# Shaping a nanobody against a bacterial SHSP domain

The target, a bacterial small heat shock protein (SHSP) domain-containing protein, had the sequence: MAKSDDQAFEVGDWMPVVDIDETEDTFVVKAELPGVEKDDVSVNIDNGVLTIKGEKKTKTEDKKRHRVECTYGSFVRSFTLPQAIKTEKVEAEYKNGILNLTIPKSEEAKPKQIEVKVK

The starting nanobody had the sequence: EVQLVESGGGLVQAGGSLRLSCAASGRTLDIVRMGWFRQAPGKERTFVARISTINGRTYYADSVKGRFTISRDNAKNTVYLQMNSLKPEDTAIYYCAAAGADEYGRLRNYWGQGTQVTVSS

Computed backbone of the complex, before any changes:
């Protein structure tokens, strides 16, 4: 069965939901990835851009499908972080289909106070 | 946006080997898979092979299983197609493809310009 060139690569519209919170010292990210295995998730931060990508596979071998309402396929989410970070200290935890990232800010990203002398 | 440039096509005798390369540039971290399609004269473009940028898993069209191998060099954002035991029916324009995000985060397909492979008897 031939496929069109646009459909030979699955192009789904699944966009997992993500929360990004900021504290004084960190960015905290939560991504809800139900049904995605840990080995099928990739997290990268490059030039201030956080990229979360992955794949949610369906196991449909040798079965007749009566209703398909779950979302499957590949996804990518990318976010520009507004401040510099300590890339070597990013922590990631994946549990129960939820990806949690803790991303420390660098010292240069923290606010500095200066006194401006008015003449 | 992703740009793809193929290379390595040419003329080869049946039973021979050829290695295609595809270099990706632009927003390459958003790419979730890369692969190869081919289009023979007068026919529709068909799938050949793909590789996931997430976990490295590969998938092949039945017609090329055991003869073609797709691989990827993460550091150079390049995929390769090693084509062994080539047959005249492998003659086609080979297109590199990538699935990556647009500016709204939705996956779309990107295509190269193609490279000609001709397998003579």
């Amino acid at each position: 069965m031939a496929k069109s060139d646009d459909q030979a690569f699955e192009v789904g519209d699944w966009m997992p939901v993500v929360d990004i919170d900021e504290t004084e010292d960190t960015f905290v990210v939560k991504a809800e990835l139900p049904g995605v295995e840990k080995d099928d998730v990739s997290v990268n931060i490059d030039n201030g851009v956080l990229t979360i990508k992955g794949e949610k596979k369906t196991k449909t071998e040798d079965k007749k499908r009566h209703r398909v309402e779950c979302t499957y396929g590949s996804f990518v989410r990318s976010f520009t972080l507004p401040q510099a970070i300590k890339t070597e200290k990013v922590e990631a935890e994946y549990k129960n289909g939820i990806l949690n990232l803790t991303i420390p800010k660098s010292e240069e990203a923290k606010p500095k106070q200066i006194e401006v002398k008015v003449k | 946006e992703v740009q793809l440039v193929e290379s390595g096509g040419g003329l080869v005798q049946a039973g021979g080997s050829l290695r295609l390369s595809c270099a990706a540039s632009g927003r390459t971290l958003d790419i979730v898979r890369m692969g190869w399609f081919r289009q023979a004269p007068g026919k529709e473009r068909t799938f050949v092979a793909r590789i996931s940028t997430i976990n490295g898993r590969t998938y092949y069209a039945d017609s090329v299983k055991g003869r073609f191998t797709i691989s990827r060099d993460n550091a150079k954002n390049t995929v390769y197609l090693q084509m062994n035991s080539l047959k005249p029916e492998d003659t086609a324009i080979y297109y590199c493809a990538a699935a990556g995000a647009d500016e709204y985060g939705r996956l779309r397909n990107y295509w190269g310009q193609g490279t000609q492979v001709t397998v003579s008897s």

Residues are numbered sequentially along each chain, without an antibody scheme. All structures and binding outcomes here came from computation, and none was measured.

The site combined two regions of the target. Near its N terminus, F9 lay among the nanobody's binding loops (CDRs) and framework. A strand surface presented K53, S74, V76 and S78, bordered by the acidic D40 and D46. Each design was built on and compared with the best so far, called the reference.

## The loops facing the target's strands

The V32→N/N55→K design was set against the starting nanobody, and its predicted binding was far inferior. V32 in CDR1 had rested against target K53 and S74, while N55 in CDR2 had hydrogen-bonded to target D40. The variant could not be placed reliably on the target. Either a polar group in a packed position or the loss of a short hydrogen-bonding side chain could have been responsible.

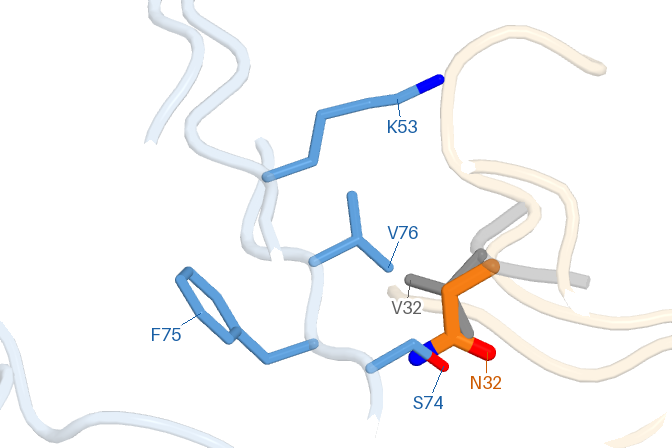
V32→N is shown near target K53, S74 and V76, with the old side chain gray, the new one orange and target residues blue. These views use one predicted model apiece and draw its polar contacts as dashes; a bond that most other predictions lack is treated as absent in the text.

With A98→I in CDR3, predicted binding went down. The alanine had only grazed target F9, and the isoleucine version yielded no trustworthy complex. A branched side chain may have crowded the base of the loop.

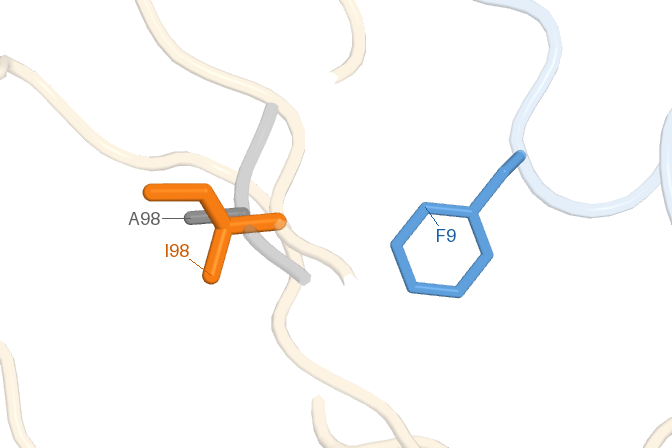
A98→I is shown beside target F9.

With L107→W, also in CDR3, the binder was expected to bind less tightly. Leucine had lain against target V11, S74 and V76, and with tryptophan the binding arrangement became uncertain. A broad, rigid ring probably suited this patch less well than the smaller leucine.

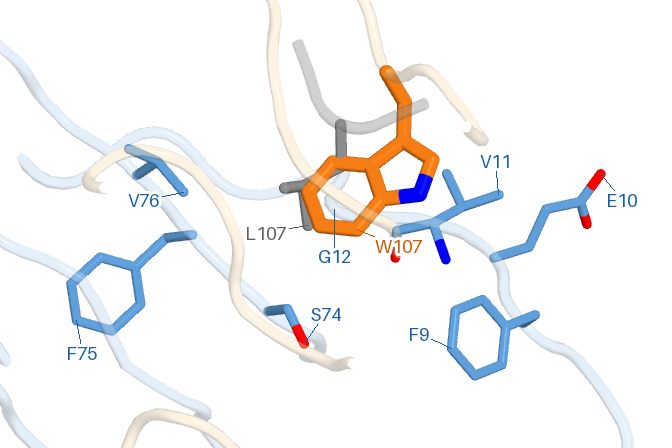
L107→W is shown with target V11, S74 and V76.

The N55→P design proved far inferior to the reference in predicted binding, and no dependable complex emerged. Proline cannot donate the hydrogen bond that asparagine had made to target D40, and it also restricts the backbone. Either effect could have unsettled CDR2.

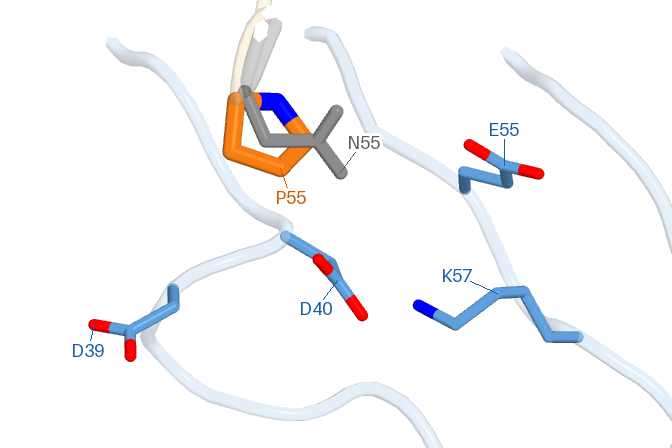
N55→P is overlaid on the reference pose near target D39, D40 and E55.

## The margins of CDR1 and CDR3

With R27→N/L29→D in CDR1, predicted binding stayed about level. R27 had merely brushed target S78, and asparagine found no lasting partner. Aspartate at 29 put a negative charge near target D46, where leucine had packed, but the backbone hydrogen bond to target K53 survived. That bond, which needs no particular side chain, may explain the tolerance.

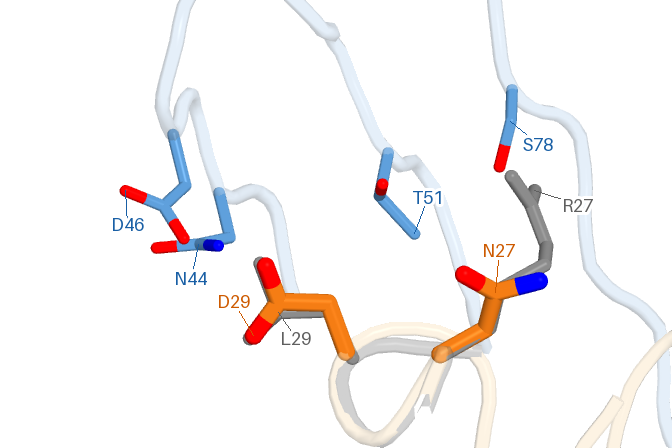
R27→N/L29→D is shown with target N44, D46, T51 and S78.

With Y104→G in CDR3, the binder was expected to bind about as tightly. The tyrosine had only skimmed target M15 and glycine made no steady contact, so the ring apparently contributed little. The starting nanobody remained the reference.

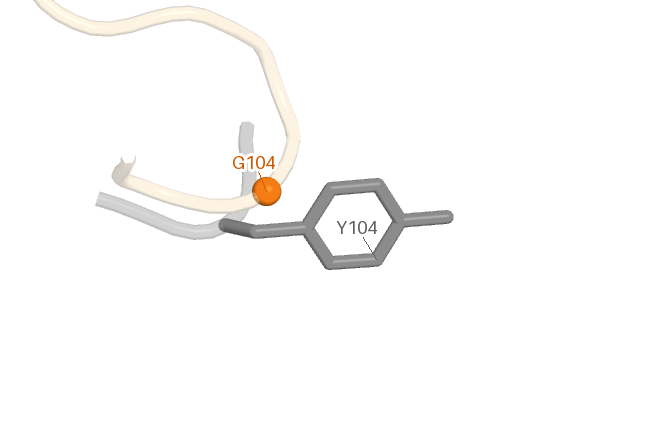
Y104→G is shown with no target residue close enough to be drawn.

## Around the target's F9 and V76

The R33→Y/R108→Y design was compared with the reference, and its predicted binding was superior. In CDR1, Y33 kept arginine's packing on target F9 and hydrogen bond to S74, while giving up a bond to the E10 backbone. In CDR3, R108 had scarcely reached target V11, and Y108 had no stable contact. Framework residues F37, E44 and R45 newly engaged target Q7, although binder L107 left target V76.

An aromatic neighbor for F9 was a plausible source of the gain, but the replacements were not tested separately. Both were carried into the new reference.

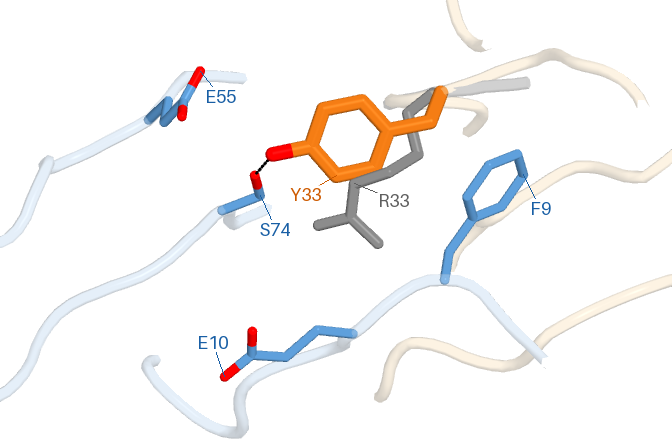
R33→Y is shown with target F9, E10, E55 and S74.

With R50→Q/A99→L, computed binding was essentially unchanged. Position 50 in CDR2 and position 99 in CDR3 both packed against target F9 before and after. Elsewhere, binder V32 lost touch with target K53, and binder L107 with target V11. A level result from a pair can mean either neutral changes or opposing ones. The pair was not kept.

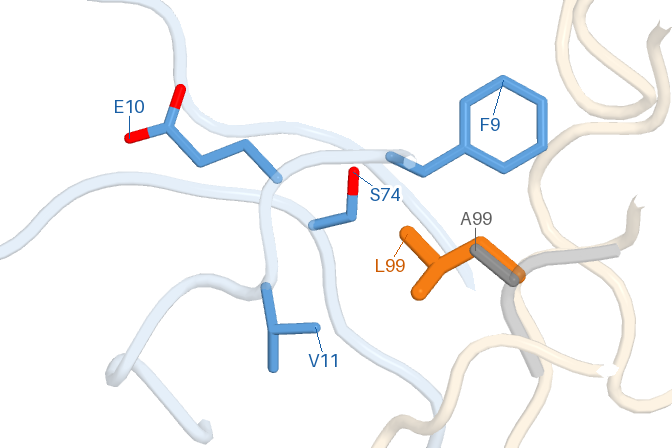
A99→L is shown with target F9, E10, V11 and S74.

With D30→S/G35→V in CDR1, the binder was expected to bind less tightly. D30 had packed on target V76 and hydrogen-bonded to S78, whereas the shorter serine hardly reached V76. G35 had grazed target F9, and valine grazed A8 instead. Binder F47 and R50 gained contacts around target Q7 and A8, but F37 and E44 lost Q7, and Y33 lost its bond to target S74. The cost could have come from shortening residue 30, displacing the target's N-terminal segment, or both.

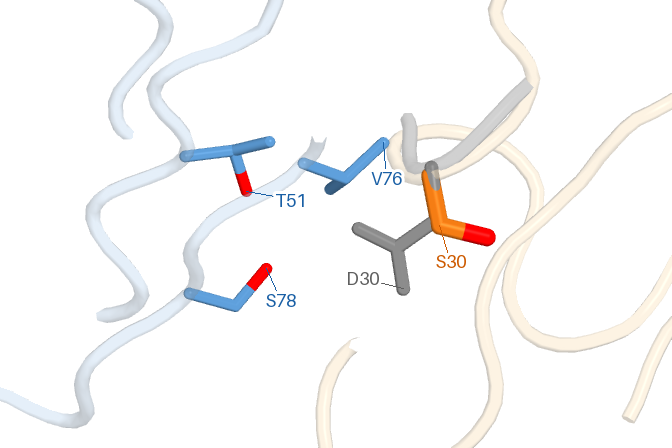
D30→S is shown with target T51, V76 and S78.

The G105→I design, altered in CDR3, came out far inferior in predicted binding. Glycine had lightly touched target M15 and V76, and the variant had no convincing placement. Those hydrophobic neighbors might seem to invite isoleucine, but the loop probably needed glycine's small size or backbone freedom.

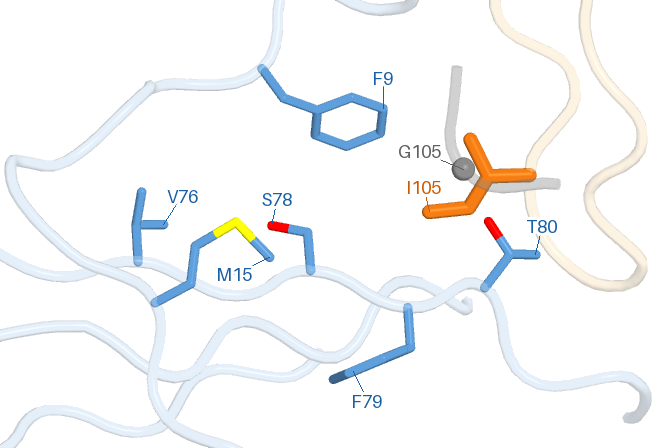
G105→I is shown with target M15, V76 and S78.

With Y33→K, predicted binding fell. Lysine still packed on target F9 but bonded to the E10 backbone instead of S74. Binder F47 and R50 picked up target A8, and N55 reached the target's D39 backbone, while the framework lost its hold on Q7. This resembled the original arginine arrangement, suggesting that a ring served position 33 better than a flexible, positive chain.

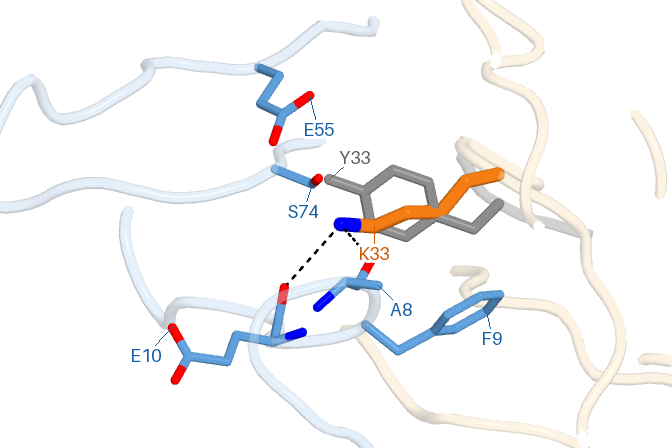
Y33→K is shown with target F9, E10 and S74.

## CDR2 and the residues surrounding F9

With I54→N/N109→L, the binder was expected to bind far less tightly, and its position on the target was unresolved. I54 in CDR2 had covered target D40, V41, K53 and G54. N109 in CDR3 had packed on target F9 and hydrogen-bonded to its backbone. One replacement removed hydrophobic surface and the other a hydrogen-bonding amide, so either could have caused the loss.

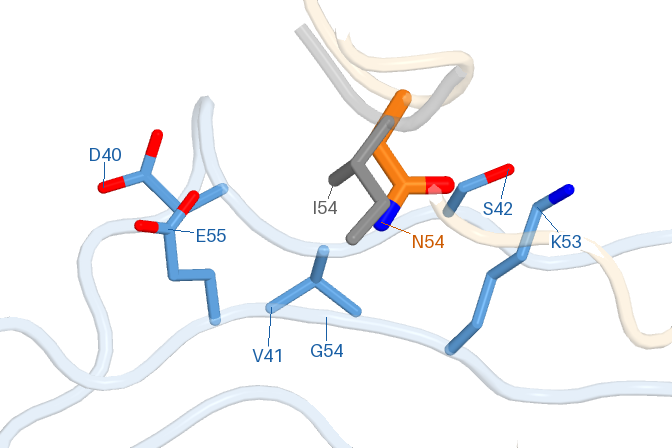
I54→N is overlaid on the reference pose near target D40, V41, K53 and G54.

The design with A99→L alone was judged against the reference, and its predicted binding was superior. Leucine packed on target F9 as alanine had, presumably filling the space more completely. Binder E44 added packing on target Q7, and N55 bonded to the target's D39 backbone. These changes came despite the loss of binder V32, Y33 and L107 contacts with target K53, S74 and V11, respectively.

A99→L joined the reference. Its benefit here suggested that R50→Q had canceled the gain in the earlier pair.

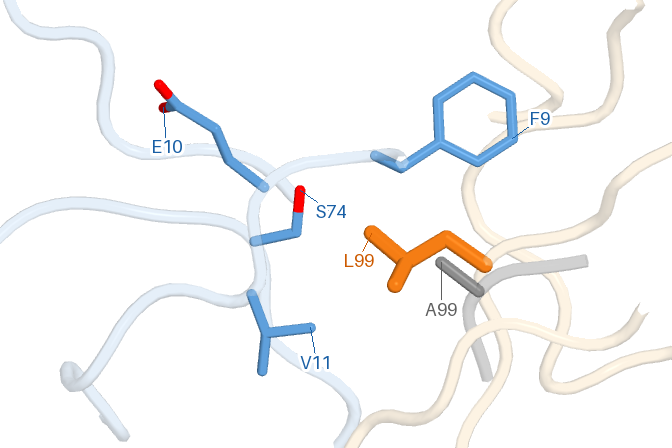
A99→L is shown among target F9, E10, V11 and S74.

With Y33→N/A101→W, predicted binding dropped sharply, leaving no reliable complex. In this reference, Y33 had packed on target F9 and hydrogen-bonded to E55, while A101 in CDR3 had sat against target V76. The pair removed a ring from beside F9 and introduced one where a methyl group had sufficed. Their separate costs were unknown.

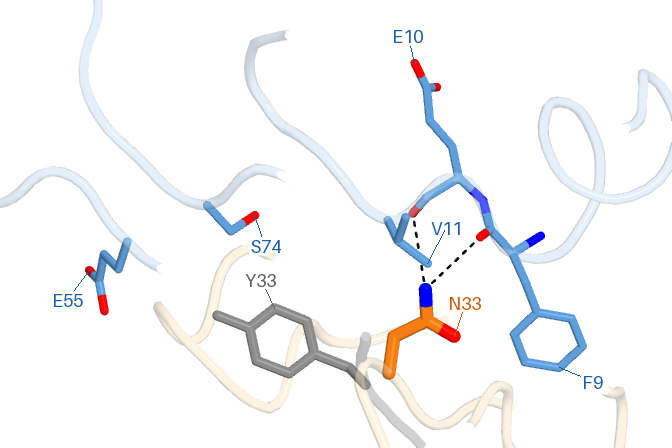
Y33→N is shown with target F9, E55 and S74.

With I54→R, the binder was expected to bind much less tightly, and no clear binding arrangement was found. The nearby target D40 might have offered a salt bridge, but isoleucine had also packed against V41, G54 and the positive K53. A charged group was probably a poor substitute for that nonpolar cover.

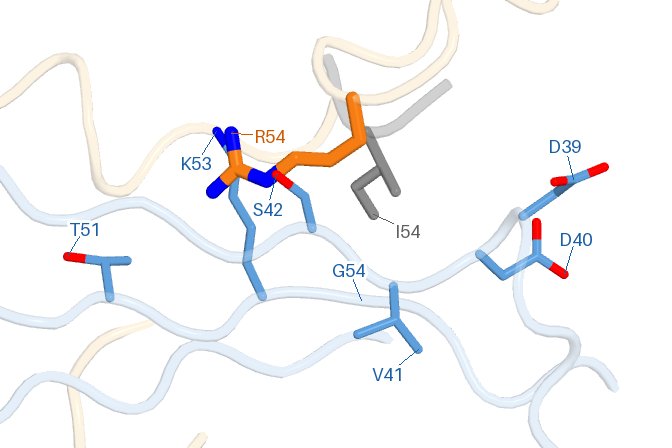
I54→R is overlaid on the reference pose near target D40, V41, K53 and G54.

The I54→H/N55→K design was far inferior to the reference in modelled binding and could not be positioned with confidence. It put a polar ring in place of isoleucine and removed the asparagine that had bonded to target D40 and the D39 backbone. Both designs containing N55→K fared badly, although neither isolated it.

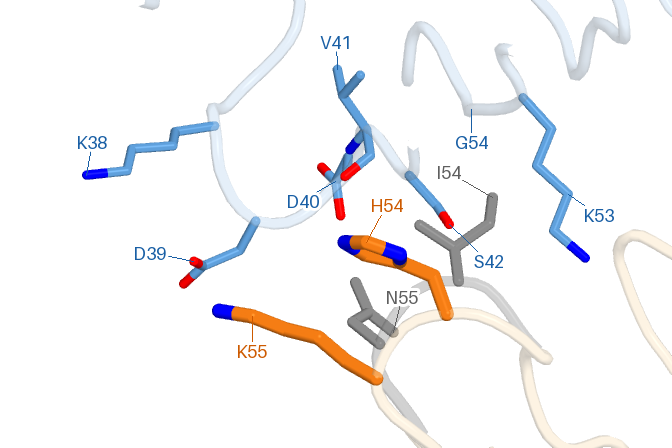
I54→H/N55→K is overlaid on the reference pose near target D39, D40, V41 and K53.

With L29→N/I54→F, predicted binding went up. In CDR1, N29 hydrogen-bonded to target D46, where leucine had only packed, and kept the backbone bond to K53. Unlike the aspartate tried earlier, asparagine could donate to the acid without repelling it. In CDR2, F54 retained packing on target D40, K53 and G54 and exchanged V41 for E55, consistent with a position that accepts bulk if it is nonpolar. Neither replacement could be credited alone, and both entered the reference.

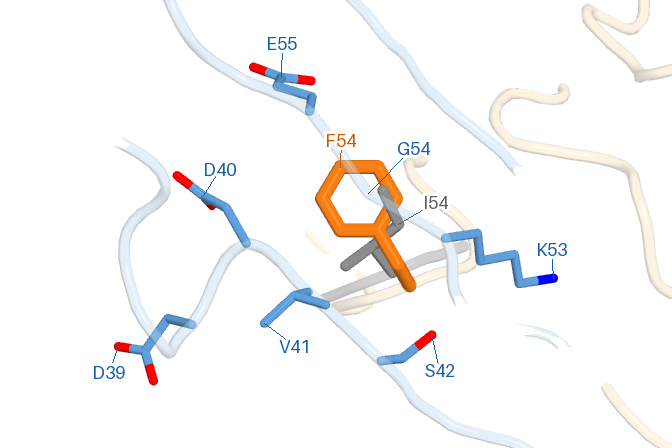
I54→F is shown with target D40, K53, G54 and E55.

With G35→M/N109→L, the binder was expected to bind far less tightly, and the complex was poorly defined. Methionine may have crowded the space where G35 in CDR1 had just touched target F9, while leucine could not reproduce N109's side-chain hydrogen bonding to the F9 backbone. Each position had already featured in a weaker pair, so the cause remained ambiguous.

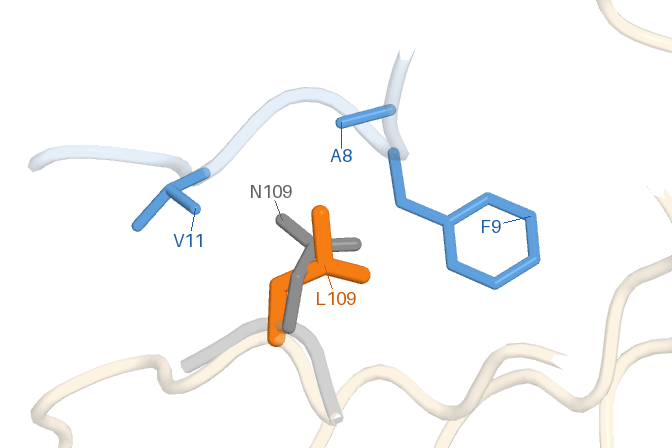
N109→L is overlaid on the reference pose near target A8, F9 and V11.

## What this target wants from a binder

The best design carried L29→N/R33→Y/I54→F/A99→L/R108→Y. It was predicted to bind far better than the starting nanobody, with a confidently modelled interface.

Its sequence was: EVQLVESGGGLVQAGGSLRLSCAASGRTNDIVYMGWFRQAPGKERTFVARISTFNGRTYYADSVKGRFTISRDNAKNTVYLQMNSLKPEDTAIYYCAALGADEYGRLYNYWGQGTQVTVSS

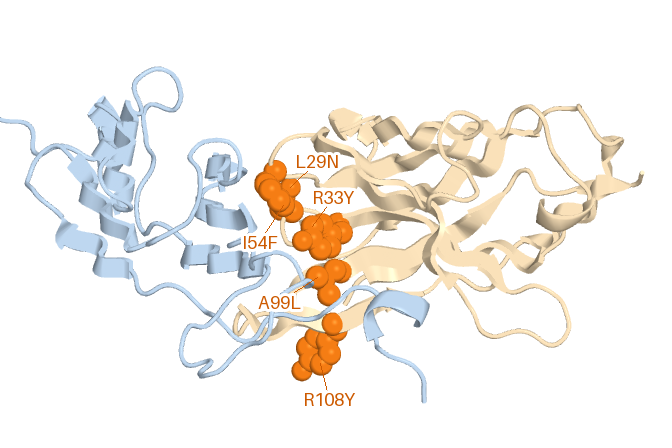
The final complex is shown with the target pale blue, the binder pale orange and the side chains that differ from the start as orange spheres.

The predictions favored enclosing target F9 with an aromatic residue at binder position 33 and leucine at 99, supported by F37, R50, A97 and the hydrogen-bonding N109. Next to them, framework residues F37, E44, R45, F47 and W111 held the target's D6 to A8 stretch.

On the target's strands, they favored a hydrophobic side chain at binder position 54, against K53 and G54, and asparagine at 55 to bond with D39 and D40. In CDR1, the preferred design had a neutral hydrogen-bond donor at 29 facing target D46, aspartate at 30 reaching S78, and backbone bonds to K53. Leucine suited position 107 better than tryptophan, while the ring at 104 appeared dispensable.

The predictions argued against positive charge at binder positions 33 and 54, proline at 55, and isoleucine at 98 or 105. Evidence from paired replacements also cautioned, less firmly, against enlarging G35 or A101, making V32 polar, putting lysine at 55, or giving up D30, R50 or N109.